Mutating a nanobody against a Spirosoma response regulator receiver protein

The target is a response regulator receiver protein from Spirosoma, possibly one domain of it: METTRSLSIFILDDNPFCGTITEQHIRNLDYTDVDLFTDEETCLNQLGRRPDIIFLDYPSKSPDGLDIIRKIGRINPDIYIVVFTDQENREATVHSRKYGAFDYVVRGHDDLNKIHTVLKKIEEVMTLLELRPPGSTTLHRS

The starting binder is a nanobody, numbered sequentially along its chain: DVQLQESGGGLVQAGGSLRLSCAASGSTLPFFTMGWWRQAPGKEREFVARIRSDGSANLADSVKGRFTISIDSAENTLALQMNRLKPEDTAVYYCFAVDPNPYWGQGTQVTVSS

Backbone model:
């Protein structure tokens, strides 16, 4: 029997309208532990709650666009970071992957389907990585 | 289309060493993570080790201090160095990679005789 797990999802989006739409999409997919942040410092201060996933649509202070991704990774490298972007950029994708970003979602009319797809990918990877090692703590109870 | 091929398995006496390799082809992006899992006959699959794109690694407690995971960027290959092997390490070892889609290899047999 598969162990069922409720994922904890943060959204960091400086546009509260867009962030609220993203939150609604995720809740429509039956995720219940979802928190929206519109301020970077507030979101980073809450990482002690150990979210599984952060959806990131937030302006960067650094020229390379990666300062927030680096900050999250230093605090908890196990967080799956999904970056929203307005256009495909292979160079930015390669750079962000180096700092631990899981995937990009290019904003468009099919955002719900893209969010669903990336969440399914994350769950599949989590299942792969959560194979039970000998002697480990058993925290995968429903 | 990503393809993973494992090599380096075989028969070894307890206390010996083996080095597994996993060659990845067909990827257009750096992998988010690569790693190894194993399965002994009649047992559940077991995580062994993974390495992240930033070079940091996680190993199962049962293999810490004995196994080392690495990527050889010159040859685009994942390696698992297995030292001080025990009969309990006997399993089929599978390579995996994520880009963000997960991929699996066909496996390579490791047999450790007592």
């Amino acid at each position: 029997m598969e162990t069922t797990r409720s994922l904890s999802i943060f959204i960091l989006d400086d546009n509260p309208f867009c962030g609220t739409i993203t939150e609604q999409h995720i809740r429509n997919l039956d995720y219940t532990d979802v928190d929206l942040f519109t301020d970077e410092e507030t979101c980073l201060n809450q990482l002690g709650r150990r979210p599984d996933i952060i959806f990131l649509d937030y302006p960067s202070k650094s020229p390379d666009g990666l300062d927030i991704i680096r900050k999250i990774g230093r605090i908890n490298p196990d967080i799956y970071i999904v970056v929203f972007t307005d256009q495909e950029n292979r160079e930015a994708t390669v750079h962000s992957r180096k700092y631990g970003a899981f995937d990009y979602v290019v904003r468009g009319h099919d955002d719900l389907n893209k969010i669903h797809t990336v969440l399914k990918k994350i769950e599949e990877v989590m299942t792969l990585l959560e194979l039970r090692p000998p002697g480990s703590t058993t925290l995968h109870r429903s | 289309d990503v393809q993973l091929q494992e090599s380096g398995g075989g028969l070894v006496q307890a206390g010996g060493s083996l080095r597994l390799s996993c060659a990845a082809s067909g990827s257009t992006l750096p992998f988010f993570t690569m790693g190894w899992w194993r399965q002994a006959p009649g047992k559940e699959r077991e995580f062994v080790a993974r390495i992240r794109s930033d070079g940091s690694a996680n190993l199962a407690d049962s293999v810490k201090g004995r196994f080392t995971i690495s990527i050889d960027s010159a040859e685009n290959t994942l390696a698992l160095q297995m030292n001080r092997l025990k009969p309990e390490d006997t399993a089929v070892y599978y390579c995996f990679a994520v880009d963000p889609n997960p991929y699996w290899g066909q496996g390579t047999q490791v047999t450790v005789s007592s």

All structures and changes in binding here are computed predictions, not measurements.

Trial 1. The variant carrying T28R, R50T, S53T and D99E is set against the starting design, and its predicted binding is inferior. Binder T28 hydrogen-bonds through its backbone to target R90, whereas R28 puts a positive charge beside that arginine. R50T removes a salt bridge to target D78. Binder T53 keeps the hydrogen bond to the target's R97 backbone and adds one to that of K98, while position 99 stays marginal and the binder shifts. The two electrostatic changes are the likeliest costs, though neither is isolated. The start remains the running best.

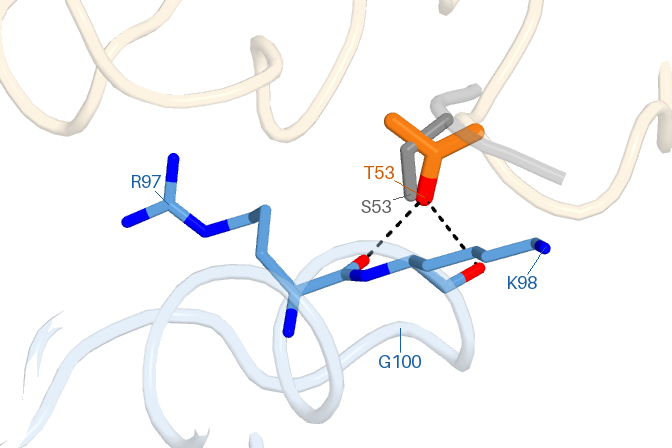
S53T beside target R97, K98 and G100, with the old side chain gray, the new one orange and target residues blue. The close-ups each come from a single predicted structure, whose polar contacts are dashed; the text counts only contacts that most of the models share.

Trial 2. With F31D, F32I, F96G and V98W, predicted binding comes out far weaker than for the running best. The variant cannot be placed reliably, so only the old contacts offer clues. Binder F31 only grazes the target, but F32 lies against target Y80, R97, A101 and F102. Binder F96 and V98 cover target V125, L128 and L129. Removing two contacting rings while enlarging a valine probably spoils the hydrophobic fit.

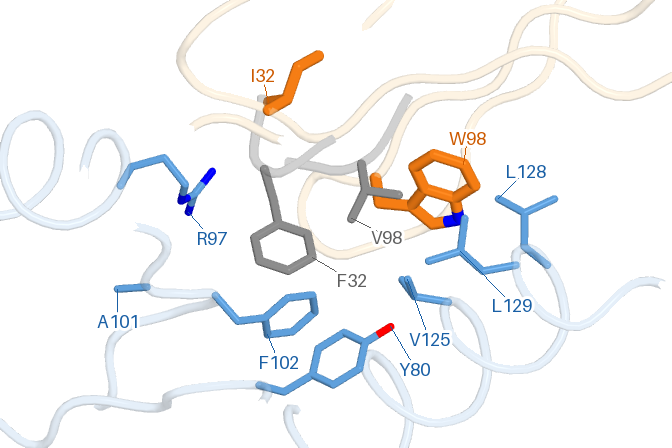
V98W and F32I laid onto the earlier pose, near target Y80, F102, V125 and L129.

Trial 3. The A57T variant is predicted to engage the target about as strongly as the running best does. Neither alanine nor threonine makes a lasting contact from this CDR2 position, which fits the neutral result. The mutation is not kept.

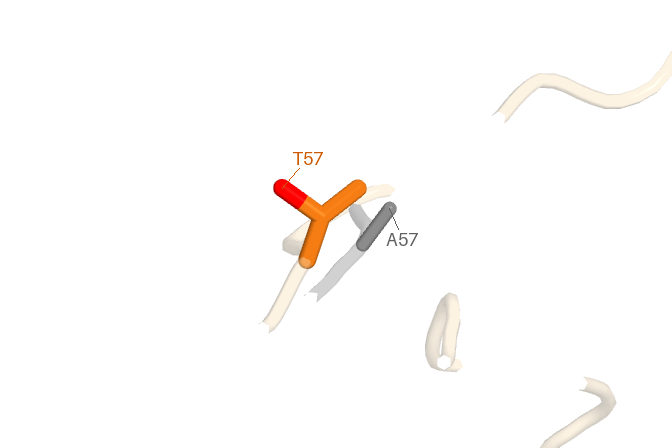
A57T, with no target residue near enough to draw.

Trial 4. The variant carrying L29I, F32G, R50Q and N101T is compared with the running best, and its computed binding is far inferior. No dependable structure emerges. Glycine removes the ring at binder position 32, and neutral glutamine cannot replace the salt bridge from binder R50 to target D78. Both losses plausibly matter, but the changes at binder L29, on target T93, and binder N101, near target K121, may contribute.

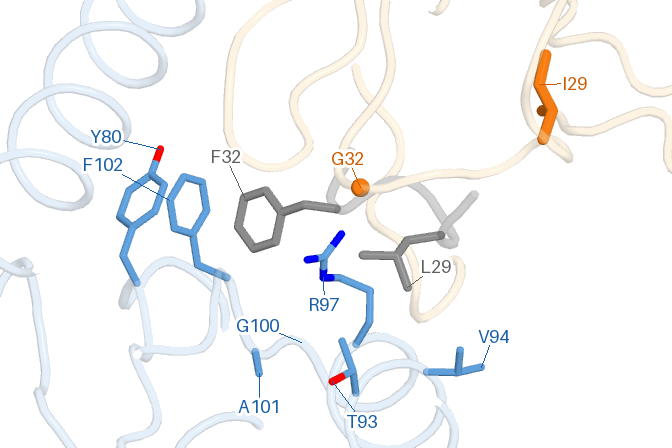
F32G and L29I laid onto the earlier pose, near target Y80, T93, R97 and F102.

Trial 5. With S53D alone, modelled binding comes out far weaker than for the running best. This CDR2 serine hydrogen-bonds to the backbone of target R97. Aspartate normally cannot donate a hydrogen bond, and its negative charge would sit poorly against backbone carbonyl oxygens. That explanation is an inference, since the variant's placement is uncertain.

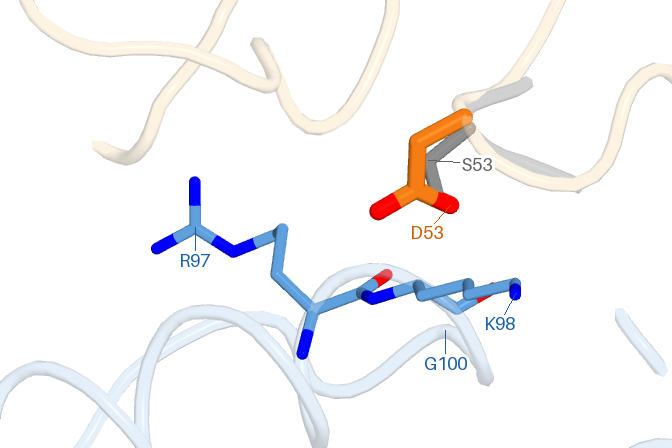
S53D laid onto the earlier pose, beside target R97, K98 and G100.

Trial 6. The variant with L29F, R52K, D54P and F96Y is expected to engage the target less strongly than the running best does. Its new contacts are unresolved. Lysine keeps the charge of binder R52 but changes the group offered to target D78, and tyrosine adds a hydroxyl where binder F96 meets target L128 and L129. Proline may also constrain CDR2, and binder F29 adds bulk near target T93. Any of these could be responsible.

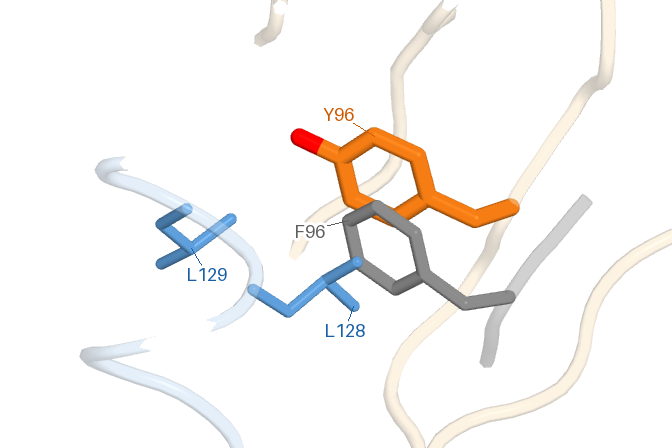
F96Y beside target L128 and L129.

Trial 7. Set against the running best, the variant carrying L29F, P30Y, F31S and R52I shows far inferior predicted binding. It settles into no reliable arrangement. In the running best, binder L29 and P30 rest on target T93 and V94, and the P30 backbone hydrogen-bonds to target R97. Rewriting three consecutive CDR1 residues may reshape that loop, while isoleucine at binder position 52 gives up the charge pairing with target D78.

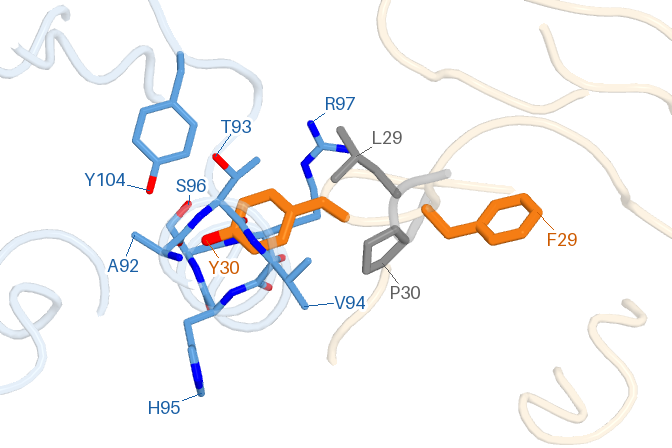
P30Y and L29F laid onto the earlier pose, near target T93, V94 and R97.

Trial 8. With P100M, computed binding comes out weaker than for the running best. The CDR3 proline nestles against target F102, D103 and K121, and methionine retains only D103. The binder shifts and picks up contacts elsewhere, including a hydrogen bond from its R52 to the backbone of target P77, without recovering the loss. Proline's compact, rigid ring seems to suit this spot better than a long, flexible chain.

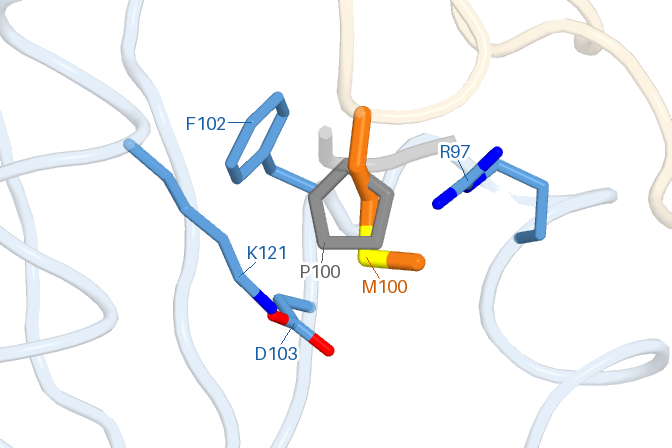
P100M among target R97, F102, D103 and K121.

Trial 9. The N101Y variant is predicted to engage the target less strongly than the running best does. Binder N101, in CDR3, only brushes target K121, and the tyrosine variant has no trustworthy placement. The contacts do not explain this loss.

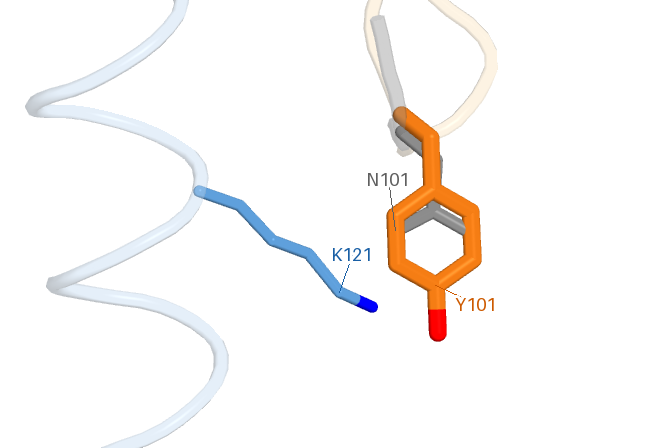
N101Y beside target K121.

Trial 10. The D54N variant is set against the running best, and its predicted binding is essentially indistinguishable. In CDR2, aspartate hardly reaches target K98, whereas asparagine hydrogen-bonds to the backbone of target P77 and touches target Y99 and G100. However, binder R52 trades its salt bridge with target D78 for other contacts, and binder F96 leaves target L128. Gains and losses may cancel, and the start remains the running best.

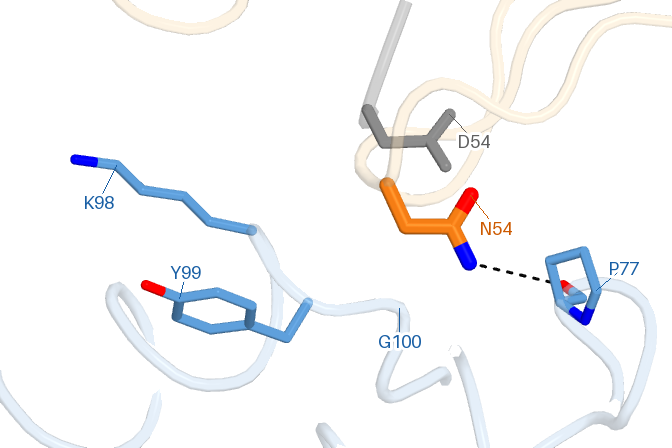
D54N among target P77, K98, Y99 and G100.

Trial 11. With F32Y, T33A, D54S and A57T, predicted binding comes out stronger than for the running best. Binder Y32 keeps an aromatic ring against target Y80, A101 and F102, and binder A33 meets target L129 where threonine had no stable contact. Binder S54 skims target P77, while T57 stays clear. The binder shifts, so that its R52 and S56 make new hydrogen bonds to target D78 while its residues 28 to 30 lose contacts with target R90, T93 and V94. A closer fit around target D78 and L129 may explain the gain, but no single mutation can be credited. All four are carried forward.

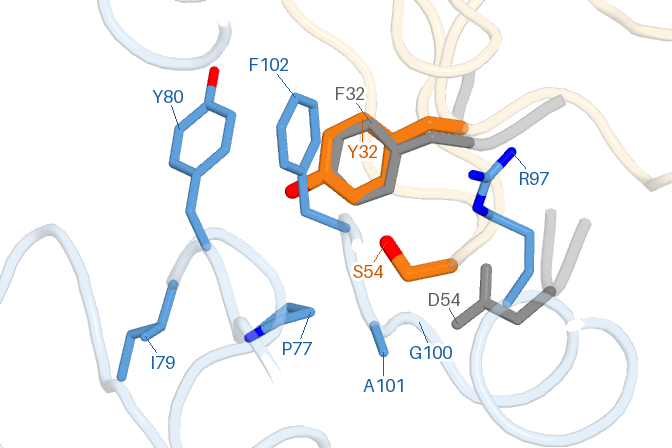
F32Y and D54S near target P77, Y80, A101 and F102.

Trial 12. The Y32G variant is modelled as engaging the target far less strongly than the new running best does. It has no reliable bound structure, but glycine clearly cannot fill the space against target Y80, A101 and F102, and may also loosen CDR1. This single mutation shows the importance of binder position 32, which trials 2 and 4 could only suggest.

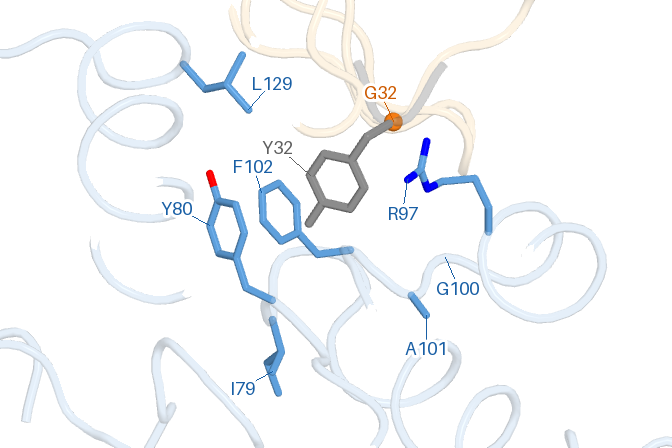
Y32G laid onto the earlier pose, among target Y80, R97, A101, F102 and L129.

Trial 13. The variant carrying L29G, A33S, P100G and N101G is compared with the running best, and its computed binding is far inferior. Its placement is uncertain. The glycines strip away binder L29, now on target V94, binder P100, on target F102 and D103, and the lightly engaged N101. Serine adds polarity beside target L129. Lost packing and floppier loops are both plausible causes.

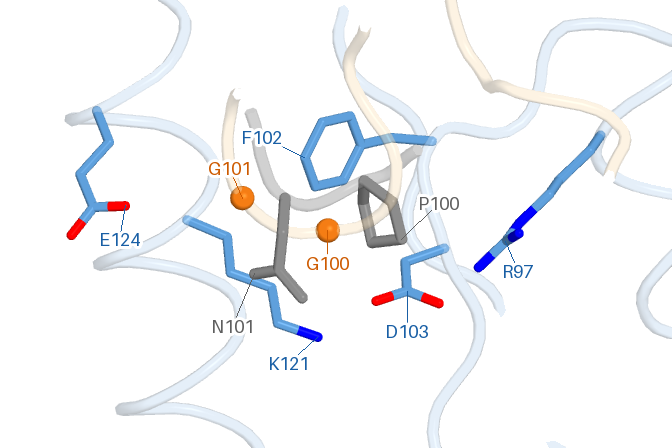
P100G and N101G near target F102, D103 and K121.

Trial 14. With F96I, modelled binding comes out stronger than for the running best. At this CDR3 position, phenylalanine contacts target L128 and L129, while isoleucine touches only L128. Elsewhere, binder Y32 reaches target L129, binder P30 regains target V94, and binder R50 gains a salt bridge to target E130, although binder D99 loses one to target R97. A smaller side chain that is still hydrophobic may let its neighbours settle closer. F96I joins the running best.

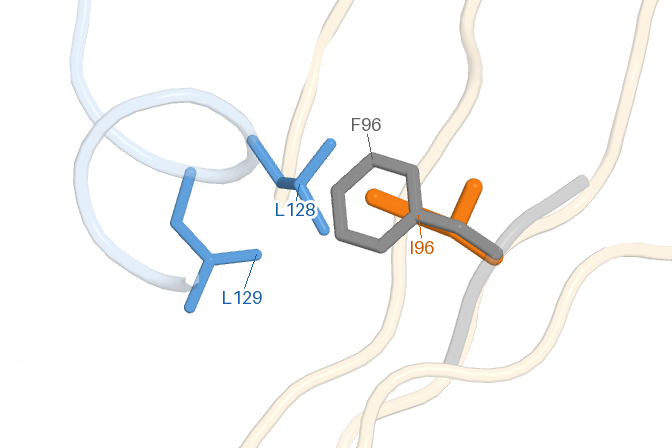
F96I beside target L128 and L129.

Trial 15. The variant with L29G, I96F, P100G and N101G is predicted to engage the target far less strongly than the running best does. Binder position 29 loses target T93, position 100 loses target F102 and D103, and position 101 loses a hydrogen bond to target K121. Binder T28 and P30 also lose contacts. Phenylalanine at 96 touches target L129 again but undoes the previous gain. As binder A33 is intact here, the glycines shared with trial 13 look costly.

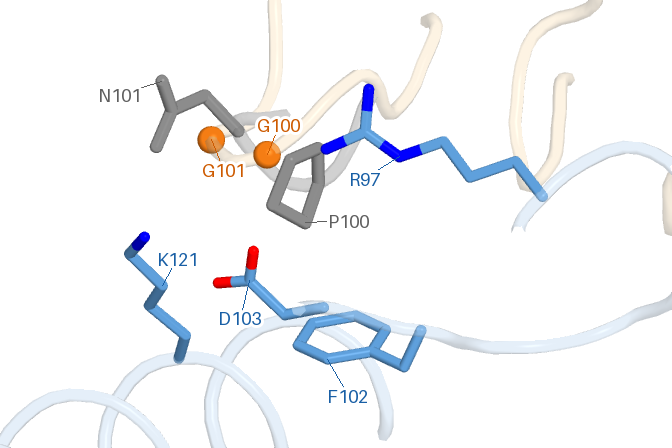
P100G and N101G near target R97, F102, D103 and K121.

Trial 16. Set against the running best, the variant carrying T28Q, P30L, Y32H and P100Y has far inferior predicted binding. Binder Q28 loses the hydrogen bond to target R90, L30 gives up proline's hold on target V94 and R97, and H32 keeps only target Y80 from tyrosine's broad footprint. Binder Y100 still covers target F102 and D103 and adds K121. The binder shifts, and although its S54 gains hydrogen bonds to target D78, its R50, S53 and S56 lose polar contacts. Damage to CDR1 seems the likeliest cause, though it is not isolated.

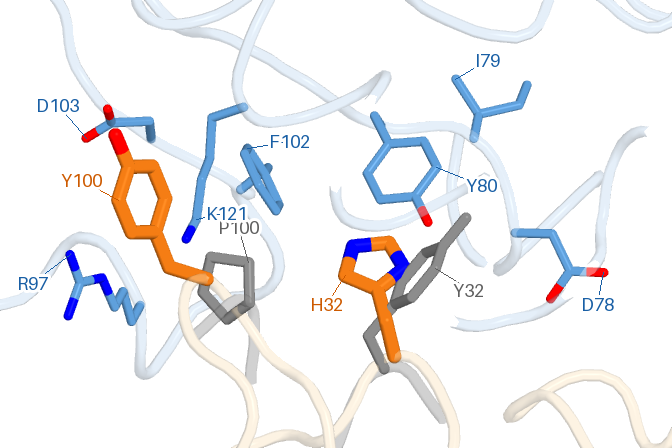
Y32H and P100Y near target Y80, R97, F102 and D103, with the old binder laid onto the new pose.

The best design overall comes from trial 14 and carries F32Y, T33A, D54S, A57T and F96I. Its interface is confidently modelled, and it is predicted to bind far better than the start: DVQLQESGGGLVQAGGSLRLSCAASGSTLPFYAMGWWRQAPGKEREFVARIRSSGSTNLADSVKGRFTISIDSAENTLALQMNRLKPEDTAVYYCIAVDPNPYWGQGTQVTVSS

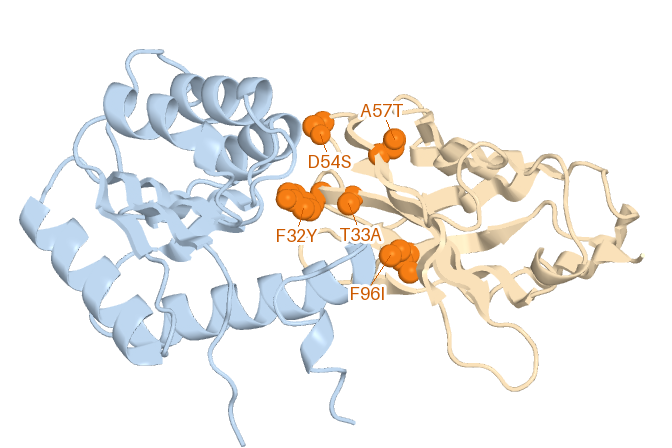
The final complex, with the target pale blue, the binder pale orange and side chains that differ from the start as orange spheres.

The predictions favor a large aromatic side chain at binder position 32, where tyrosine spans target Y80, R97, G100, A101, F102 and L129. They also favor proline at binder position 100, against target F102 and D103, and probably at 30, against target V94 and R97. The target's hydrophobic patch of V125, L128, L129 and L131 suits modest aliphatic side chains at binder positions 33, 96 and 98, flanked by framework W37, F47 and W104. At 96, isoleucine does better than phenylalanine despite touching less.

On the polar side, the favored design keeps binder R50 and R52 paired with target D78 and E130, serine at 56 bonding to target D78, and a small hydrogen-bond donor at 53 facing the backbone of target R97. Binder positions 54 and 57 tolerate small polar replacements. The predictions argue against glycine at binder position 32, aspartate at 53, methionine at 100 and tyrosine at 101. Less directly, because the evidence comes from combined mutations, they discourage placing a positive charge beside target R90, removing either CDR2 arginine, or filling the contacting loops with glycine.